Q: Which surface of the target does the binder cover?

A: Mostly β-strands and neighbouring loops of a GNAT family protein from Leuconostoc falkenbergense. The binder is a nanobody. All structures and binding changes here are computational predictions, not observations.

Q: These are the sequences, numbered sequentially along each chain.

Target: MSICTADWFANLVGKHNRLRETDDILILAIFDKNHNHIGMIDVATLARTNMAWGELGYFIHNQLWRQGFAFEALSALMPYLAGNAGFHRIEAHVALENYASQNLLKKLGFSFETVRKGFMFENNKWTDKAVFYRNLN

Starting nanobody: QVQLQESGGGLVQAGGSLRLSCAASGTIFGRYLTGWYRQAPGKQREWVAGITDNGRTQYADFVKGRFTISRDNAKNTVFLQMNSLKPEDTAVYYCNRRELGGAYDEEPWGKGTQVTVSS

Swapped residues are always the binder's, and the partners they touch are the target's. Round one, in CDR3, swaps Gly102 to Ser, Tyr104 to Thr and Asp105 to Ser. The first two hydrogen-bond backbone to backbone with Tyr58, Tyr104 also bonds to Glu122, and Asp105 grazes Asn98. Better, worse or the same?

A: Predicted better, so this becomes the best design so far, which each round builds on and is judged against. Both backbone bonds survive, and Ser102 adds a hydrogen bond to Lys129, perhaps offsetting the lost Glu122 bond.

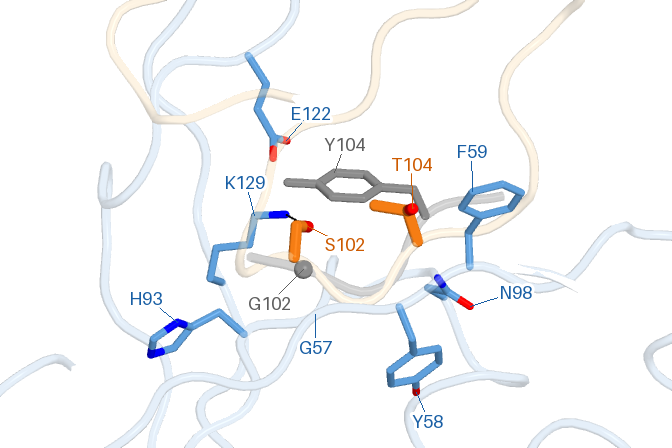
Gly102 to Ser and Tyr104 to Thr near Tyr58 and Lys129, with old side chains gray, new ones orange and target residues blue. Each close-up shows one of several predicted models, with close polar atoms joined by dashes; some don't hold up in repeat predictions, and the text doesn't count them.

Q: Next come Arg31 to Glu in CDR1, Arg98 to Tyr and Leu100 to Val. The arginines form salt bridges with Asp23 and Asp42 respectively, and Leu100 rests on Ile25 and Asp42. What's the verdict?

A: Unfavorable: much weaker predicted binding. Val100 keeps its partners and Tyr98 adds packing, but both salt bridges vanish. This acidic patch probably prefers positive partners.

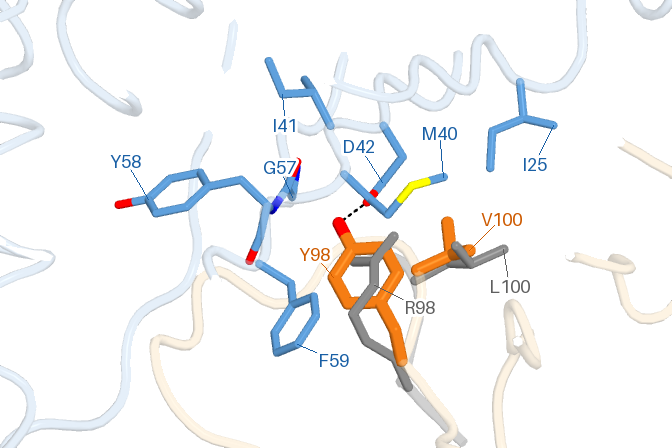
Arg98 to Tyr and Leu100 to Val near Ile25, Asp42 and Phe59.

Q: Take Asn54 to Tyr in CDR2, Arg98 to Lys, Gly101 to Arg and Glu106 to Arg. Asn54 skims Asp23, Arg98 and Gly101's backbone hold Asp42, and Glu106 bonds to Asn62's backbone. How does recognition change?

A: It suffers in the model. Lys98 keeps the salt bridge, Arg101 adds one with Glu55, and Tyr54 bonds to Asp23. Losing the Asn62 bond may outweigh these gains.

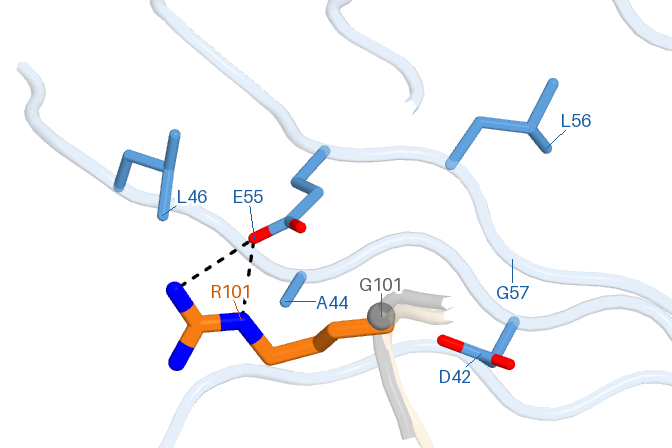
Gly101 to Arg near Asp42 and Glu55.

Q: What would you expect from Phe29 to Gln, Leu33 to Ile and Asn54 to Tyr? Phe29 lies against Phe121 and Trp126, while the others make only glancing contact.

A: Probably weaker binding. Gln29 keeps Phe121 but loses Trp126, suggesting that this aromatic pair favors another ring.

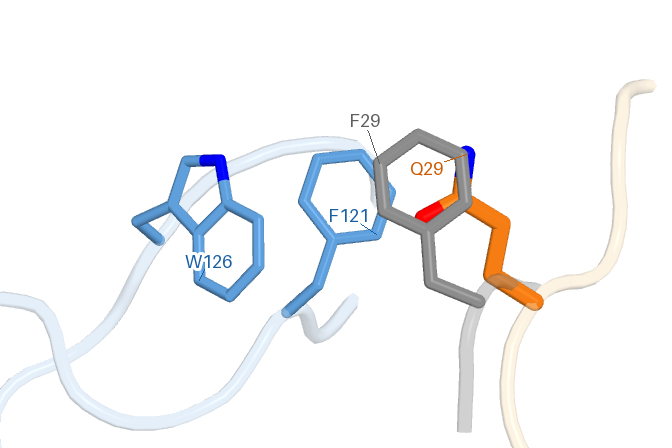
Phe29 to Gln beside Phe121 and Trp126.

Q: Arg98 pairs with Asp42, and Leu100 sits against Ile25 and Asp42. Do Arg98 to Lys and Leu100 to Met make a weaker or stronger partner?

A: Weaker, by prediction. Those contacts persist, so the cause is unclear, though the binder's Arg31 loses its bridge to Asp23.

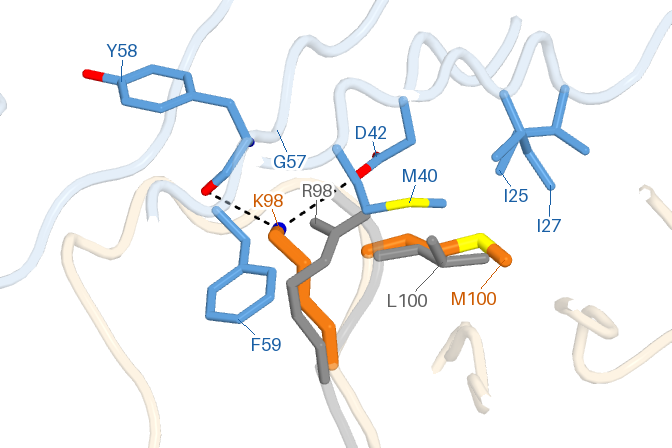
Arg98 to Lys and Leu100 to Met near Ile25 and Asp42.

Q: Consider Leu33 to Gly, Leu100 to Phe, Gly101 to Leu and Glu106 to Arg. Leu33 brushes Ile27 and Met40, the middle two contact Asp42, and Glu106 holds Asn62. Is the association less stable?

A: Yes, far less in the model, which finds no reliable arrangement. Extra bulk beside Asp42 may be responsible.

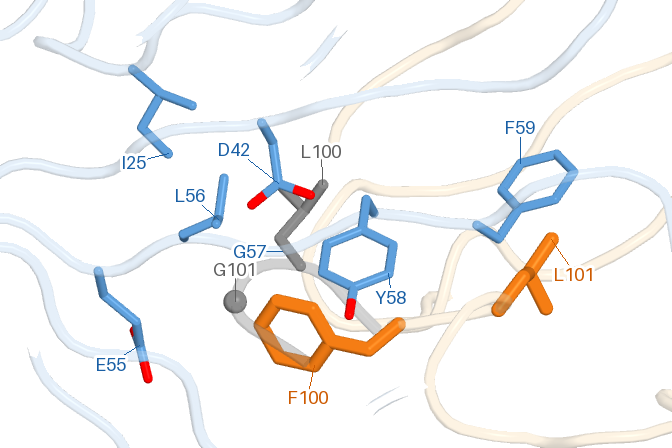
Gly101 to Leu and Leu100 to Phe near Asp42, laid onto the earlier design's pose.

Q: Ala103 touches Tyr58 and shares a backbone hydrogen bond with His93. Is Ala103 to Pro better or worse?

A: Predicted better, and it carries forward. Proline cannot donate a backbone hydrogen bond, but its ring nestles against Tyr58, Ala92 and Val94. It probably fills a hydrophobic hollow and stiffens the loop.

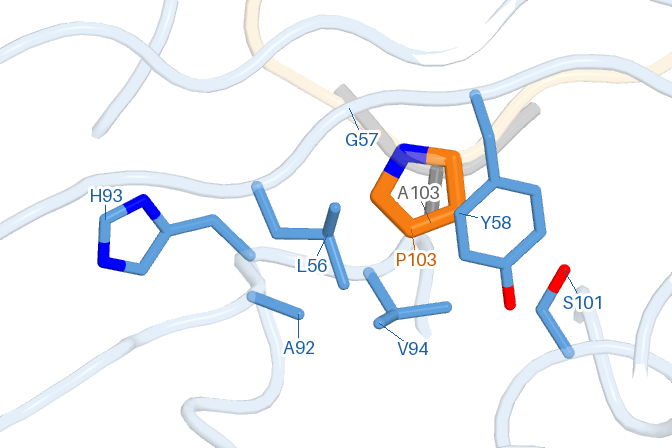
Ala103 to Pro among Tyr58, Ala92 and Val94.

Q: What's the verdict on Leu33 to Pro, Thr57 to Val and Ser105 to His? Leu33 meets Met40, Thr57 grazes Leu19, and Ser105 has no lasting partner.

A: Strongly unfavorable for predicted binding, with no dependable placement. Proline at 33 might distort the nanobody's own strand.

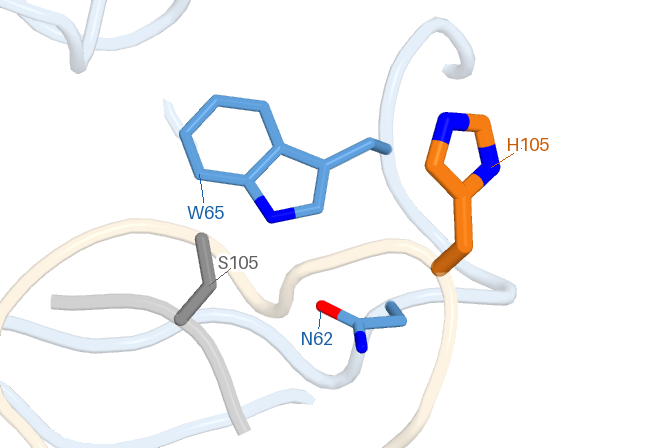
Ser105 to His near Asn62 and Trp65, laid onto the earlier design's pose.

Q: How do Ser102 to Gly and Pro103 to Gly affect recognition? Ser102's backbone pairs with Tyr58, and Pro103 sits against Tyr58, Ala92 and Val94.

A: Predicted recognition suffers badly. Both glycines make only faint contact, and the binder's Thr104 loses its Tyr58 bond. The loop probably becomes too floppy.

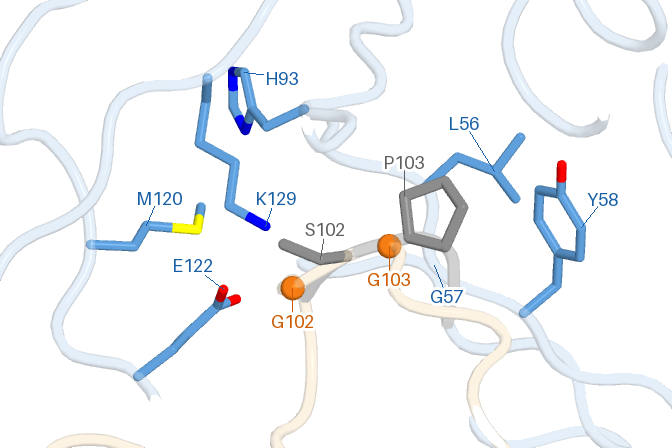
Pro103 to Gly and Ser102 to Gly near Tyr58 and His93.

Q: Gln58 in the binder's CDR2 bonds to His16 and Ile27's backbone, while Ser105 remains unengaged. What should Gln58 to Leu and Ser105 to Thr do?

A: Probably strengthen binding, and both are kept. Leu58 trades those hydrogen bonds for packing on Ile27, while Thr105 just brushes Asn98. A nonpolar side chain may suit that spot better.

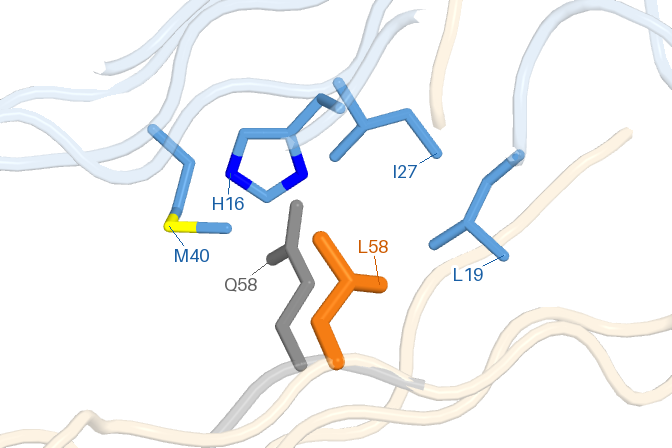
Gln58 to Leu near His16, Leu19 and Ile27.

Q: Now Asn54 to Asp, Arg56 to Leu, Glu99 to Val and Glu107 to Leu. Asn54 skims Asp23, Arg56 forms a salt bridge with it, Glu99 sits near the like-charged Glu122, and Glu107 lacks a steady contact. Weaker or stronger?

A: Stronger, the model suggests, making this the best design so far. Asp54 bonds to His16, Leu56 lies along Gly14, Lys15 and His16, Val99 meets Glu122, and Leu107 covers Phe59. The binder's Thr27 also gains Phe121 and Asn124. Less repulsion and more packing plausibly help, though no swap can be singled out.

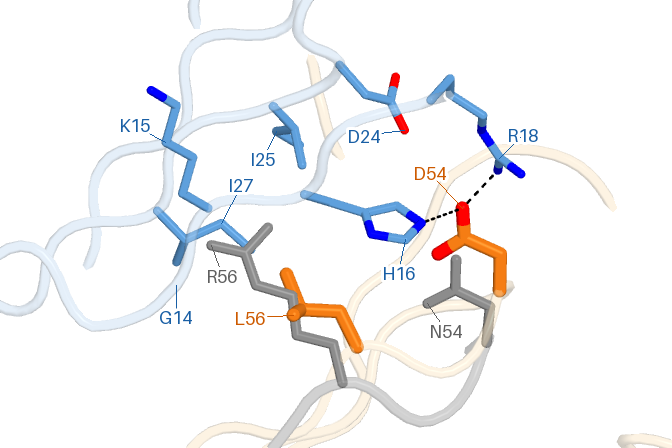
Arg56 to Leu and Asn54 to Asp near Lys15, His16 and Asp24.

Q: Do Leu58 to Tyr, Thr104 to Arg and Thr105 to Pro destabilize the association? Leu58 touches Val13 and Ile27, Thr104's backbone pairs with Tyr58, and Thr105 makes light contacts.

A: Yes, predicted stability falls. Arg104 gains a salt bridge with Glu122 but approaches the positive Lys129, which may cancel the benefit. Tyr58 on the binder loses Val13.

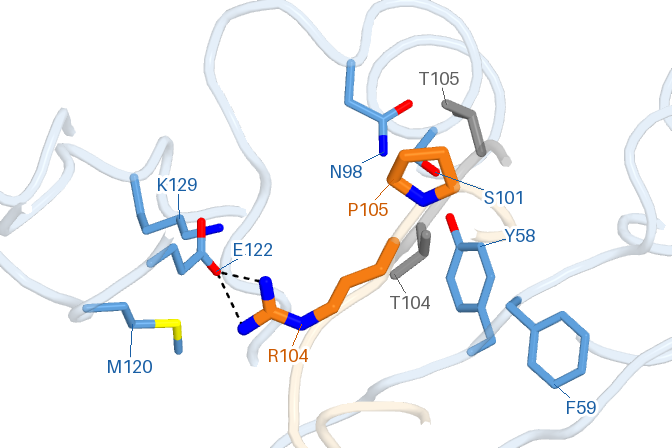
Thr104 to Arg and Thr105 to Pro near Tyr58, Glu122 and Lys129.

Q: Are Asp54 to Phe, Ser102 to Gly and Thr104 to Asp better or worse? Asp54 bonds to His16 and Thr104 to Tyr58, while Ser102 engages His93's backbone, Met120 and Lys129.

A: Predicted far worse, and the binder shifts. Phe54 moves onto Ile25, and Gly102 exchanges serine's contacts for a backbone bond with Tyr58, probably loosening the grip.

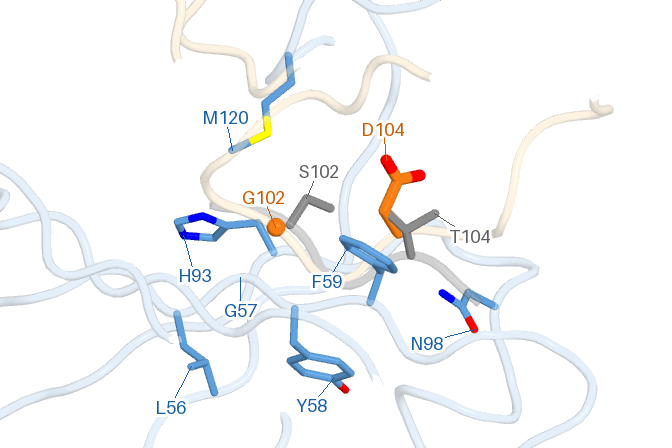
Ser102 to Gly and Thr104 to Asp near Tyr58, His93 and Met120.

Q: From those same contacts, what's the verdict on Asp54 to Asn, Ser102 to Gly and Thr104 to Tyr?

A: Unfavorable: much weaker predicted binding. Tyr104 keeps the backbone bond, but Asn54 loses His16 and Gly102 hardly engages. Restoring these starting residues probably removes useful anchors.

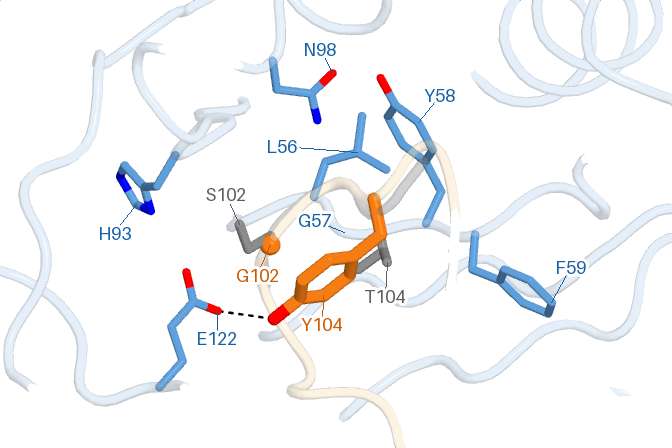
Ser102 to Gly and Thr104 to Tyr near Tyr58, His93 and Glu122.

Q: What happens to recognition with Phe29 to Ser, Thr104 to Ser, Thr105 to Asp and Leu107 to Glu? Phe29 meets Phe121 and Trp126, Thr104 holds Tyr58, Thr105 grazes Asn98, and Leu107 covers Phe59.

A: It is predicted to suffer. The backbone bond stays, but Ser29 loses Trp126 and Glu107 loses Phe59. Polar replacements seem to waste these aromatic surfaces.

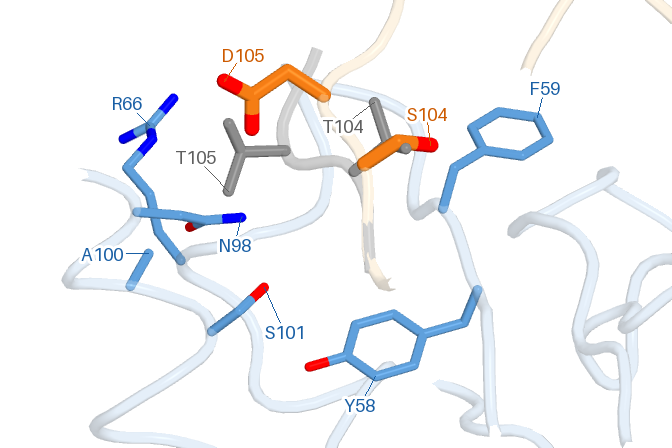
Thr104 to Ser and Thr105 to Asp near Tyr58 and Asn98.

Q: What would you expect from Leu56 to Gln, Arg98 to Asp, Val99 to Ile and Thr105 to Asp? Leu56 lines Gly14 through His16, Arg98 pairs with Asp42, Val99 touches Glu122, and Thr105 is loosely engaged.

A: Probably weaker binding, with the binder displaced. Gln56 leaves that strand, Ile99 loses contact, and Asp98 cannot bridge to Asp42 and may repel it.

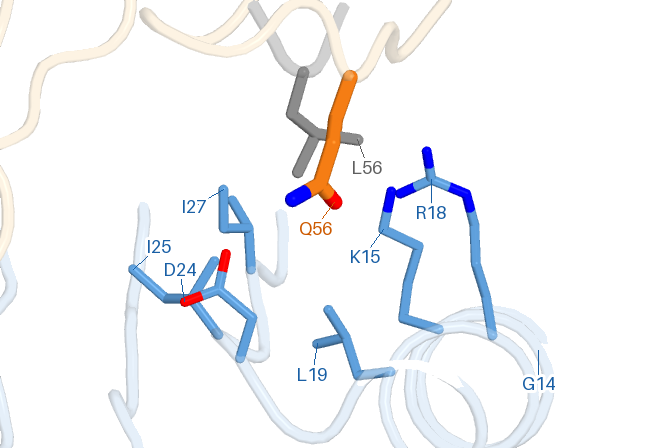
Leu56 to Gln near Gly14, Lys15 and Leu19.

Q: Arg98 contacts Asp42, Tyr58 and Phe59, while Glu106 has no steady partner. Do Arg98 to Trp and Glu106 to Asp give a weaker or stronger partner?

A: Weaker, according to the model. Trp98 extends to Met40 and Ile41, and Asp106 reaches His61 and Asn62, but the added contact apparently cannot replace the salt bridge.

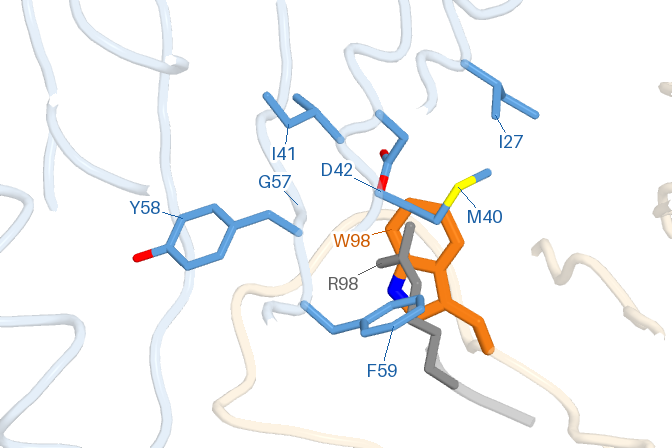
Arg98 to Trp near Met40, Asp42 and Phe59.

Q: Do Leu33 to Arg, Thr52 to Val, Leu56 to Phe and Thr104 to Leu reduce stability? Leu33 grazes Met40, Thr52 grazes Ile27, Leu56 lines Gly14 through His16, and Thr104 holds Tyr58.

A: Yes, predicted stability drops sharply. Arg33 and Val52 pack closer and Leu104 keeps its bond, but Phe56 moves to Leu19, and the binder's Trp47 loses Val13 and Met40. Larger side chains may disturb the fit.

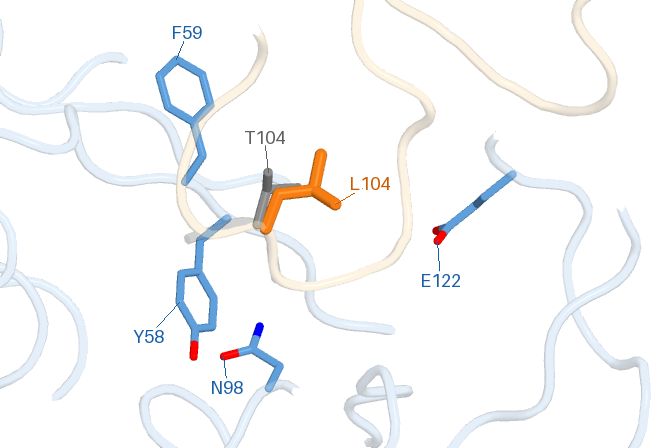
Thr104 to Leu near Tyr58, Phe59 and Glu122.

Q: Which design is best overall?

A: Round eleven's, which also carries the swaps of rounds one, seven and ten. It is predicted to bind far better than the start, with a confidently modelled interface.

Final nanobody: QVQLQESGGGLVQAGGSLRLSCAASGTIFGRYLTGWYRQAPGKQREWVAGITDDGLTLYADFVKGRFTISRDNAKNTVFLQMNSLKPEDTAVYYCNRRVLGSPTTELPWGKGTQVTVSS

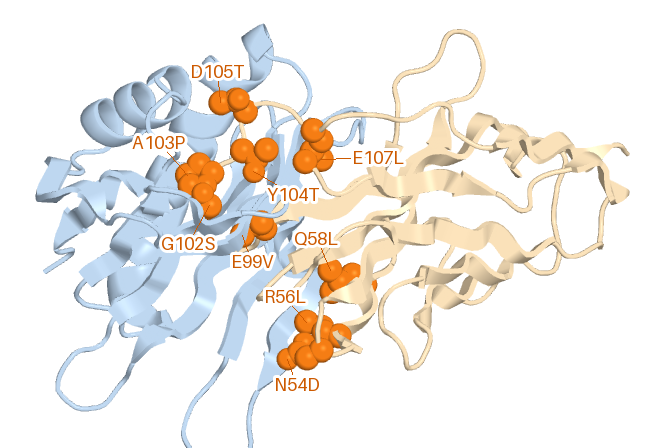
The whole final complex, with the target pale blue, the binder pale orange and side chains that differ from the start as orange spheres.

Q: What does this target want from a binder?

A: The predictions favor a CDR3 with Arg98 and Gly101's backbone holding the target's Asp42, a small hydroxyl at 102 for His93 and Lys129, proline at 103 against Tyr58, Ala92 and Val94, and the backbone of 104 paired with Tyr58.

Around that core, they favor binder Phe29 on Phe121 and Trp126, Asp54 facing His16, and nonpolar side chains at 56, 58, 99 and 107. They disfavor glycine at 102 or 103, replacing Arg98 or Leu33, and extra bulk at 100 and 101. Only Pro103 is tested alone, so the other preferences are inferred from grouped swaps.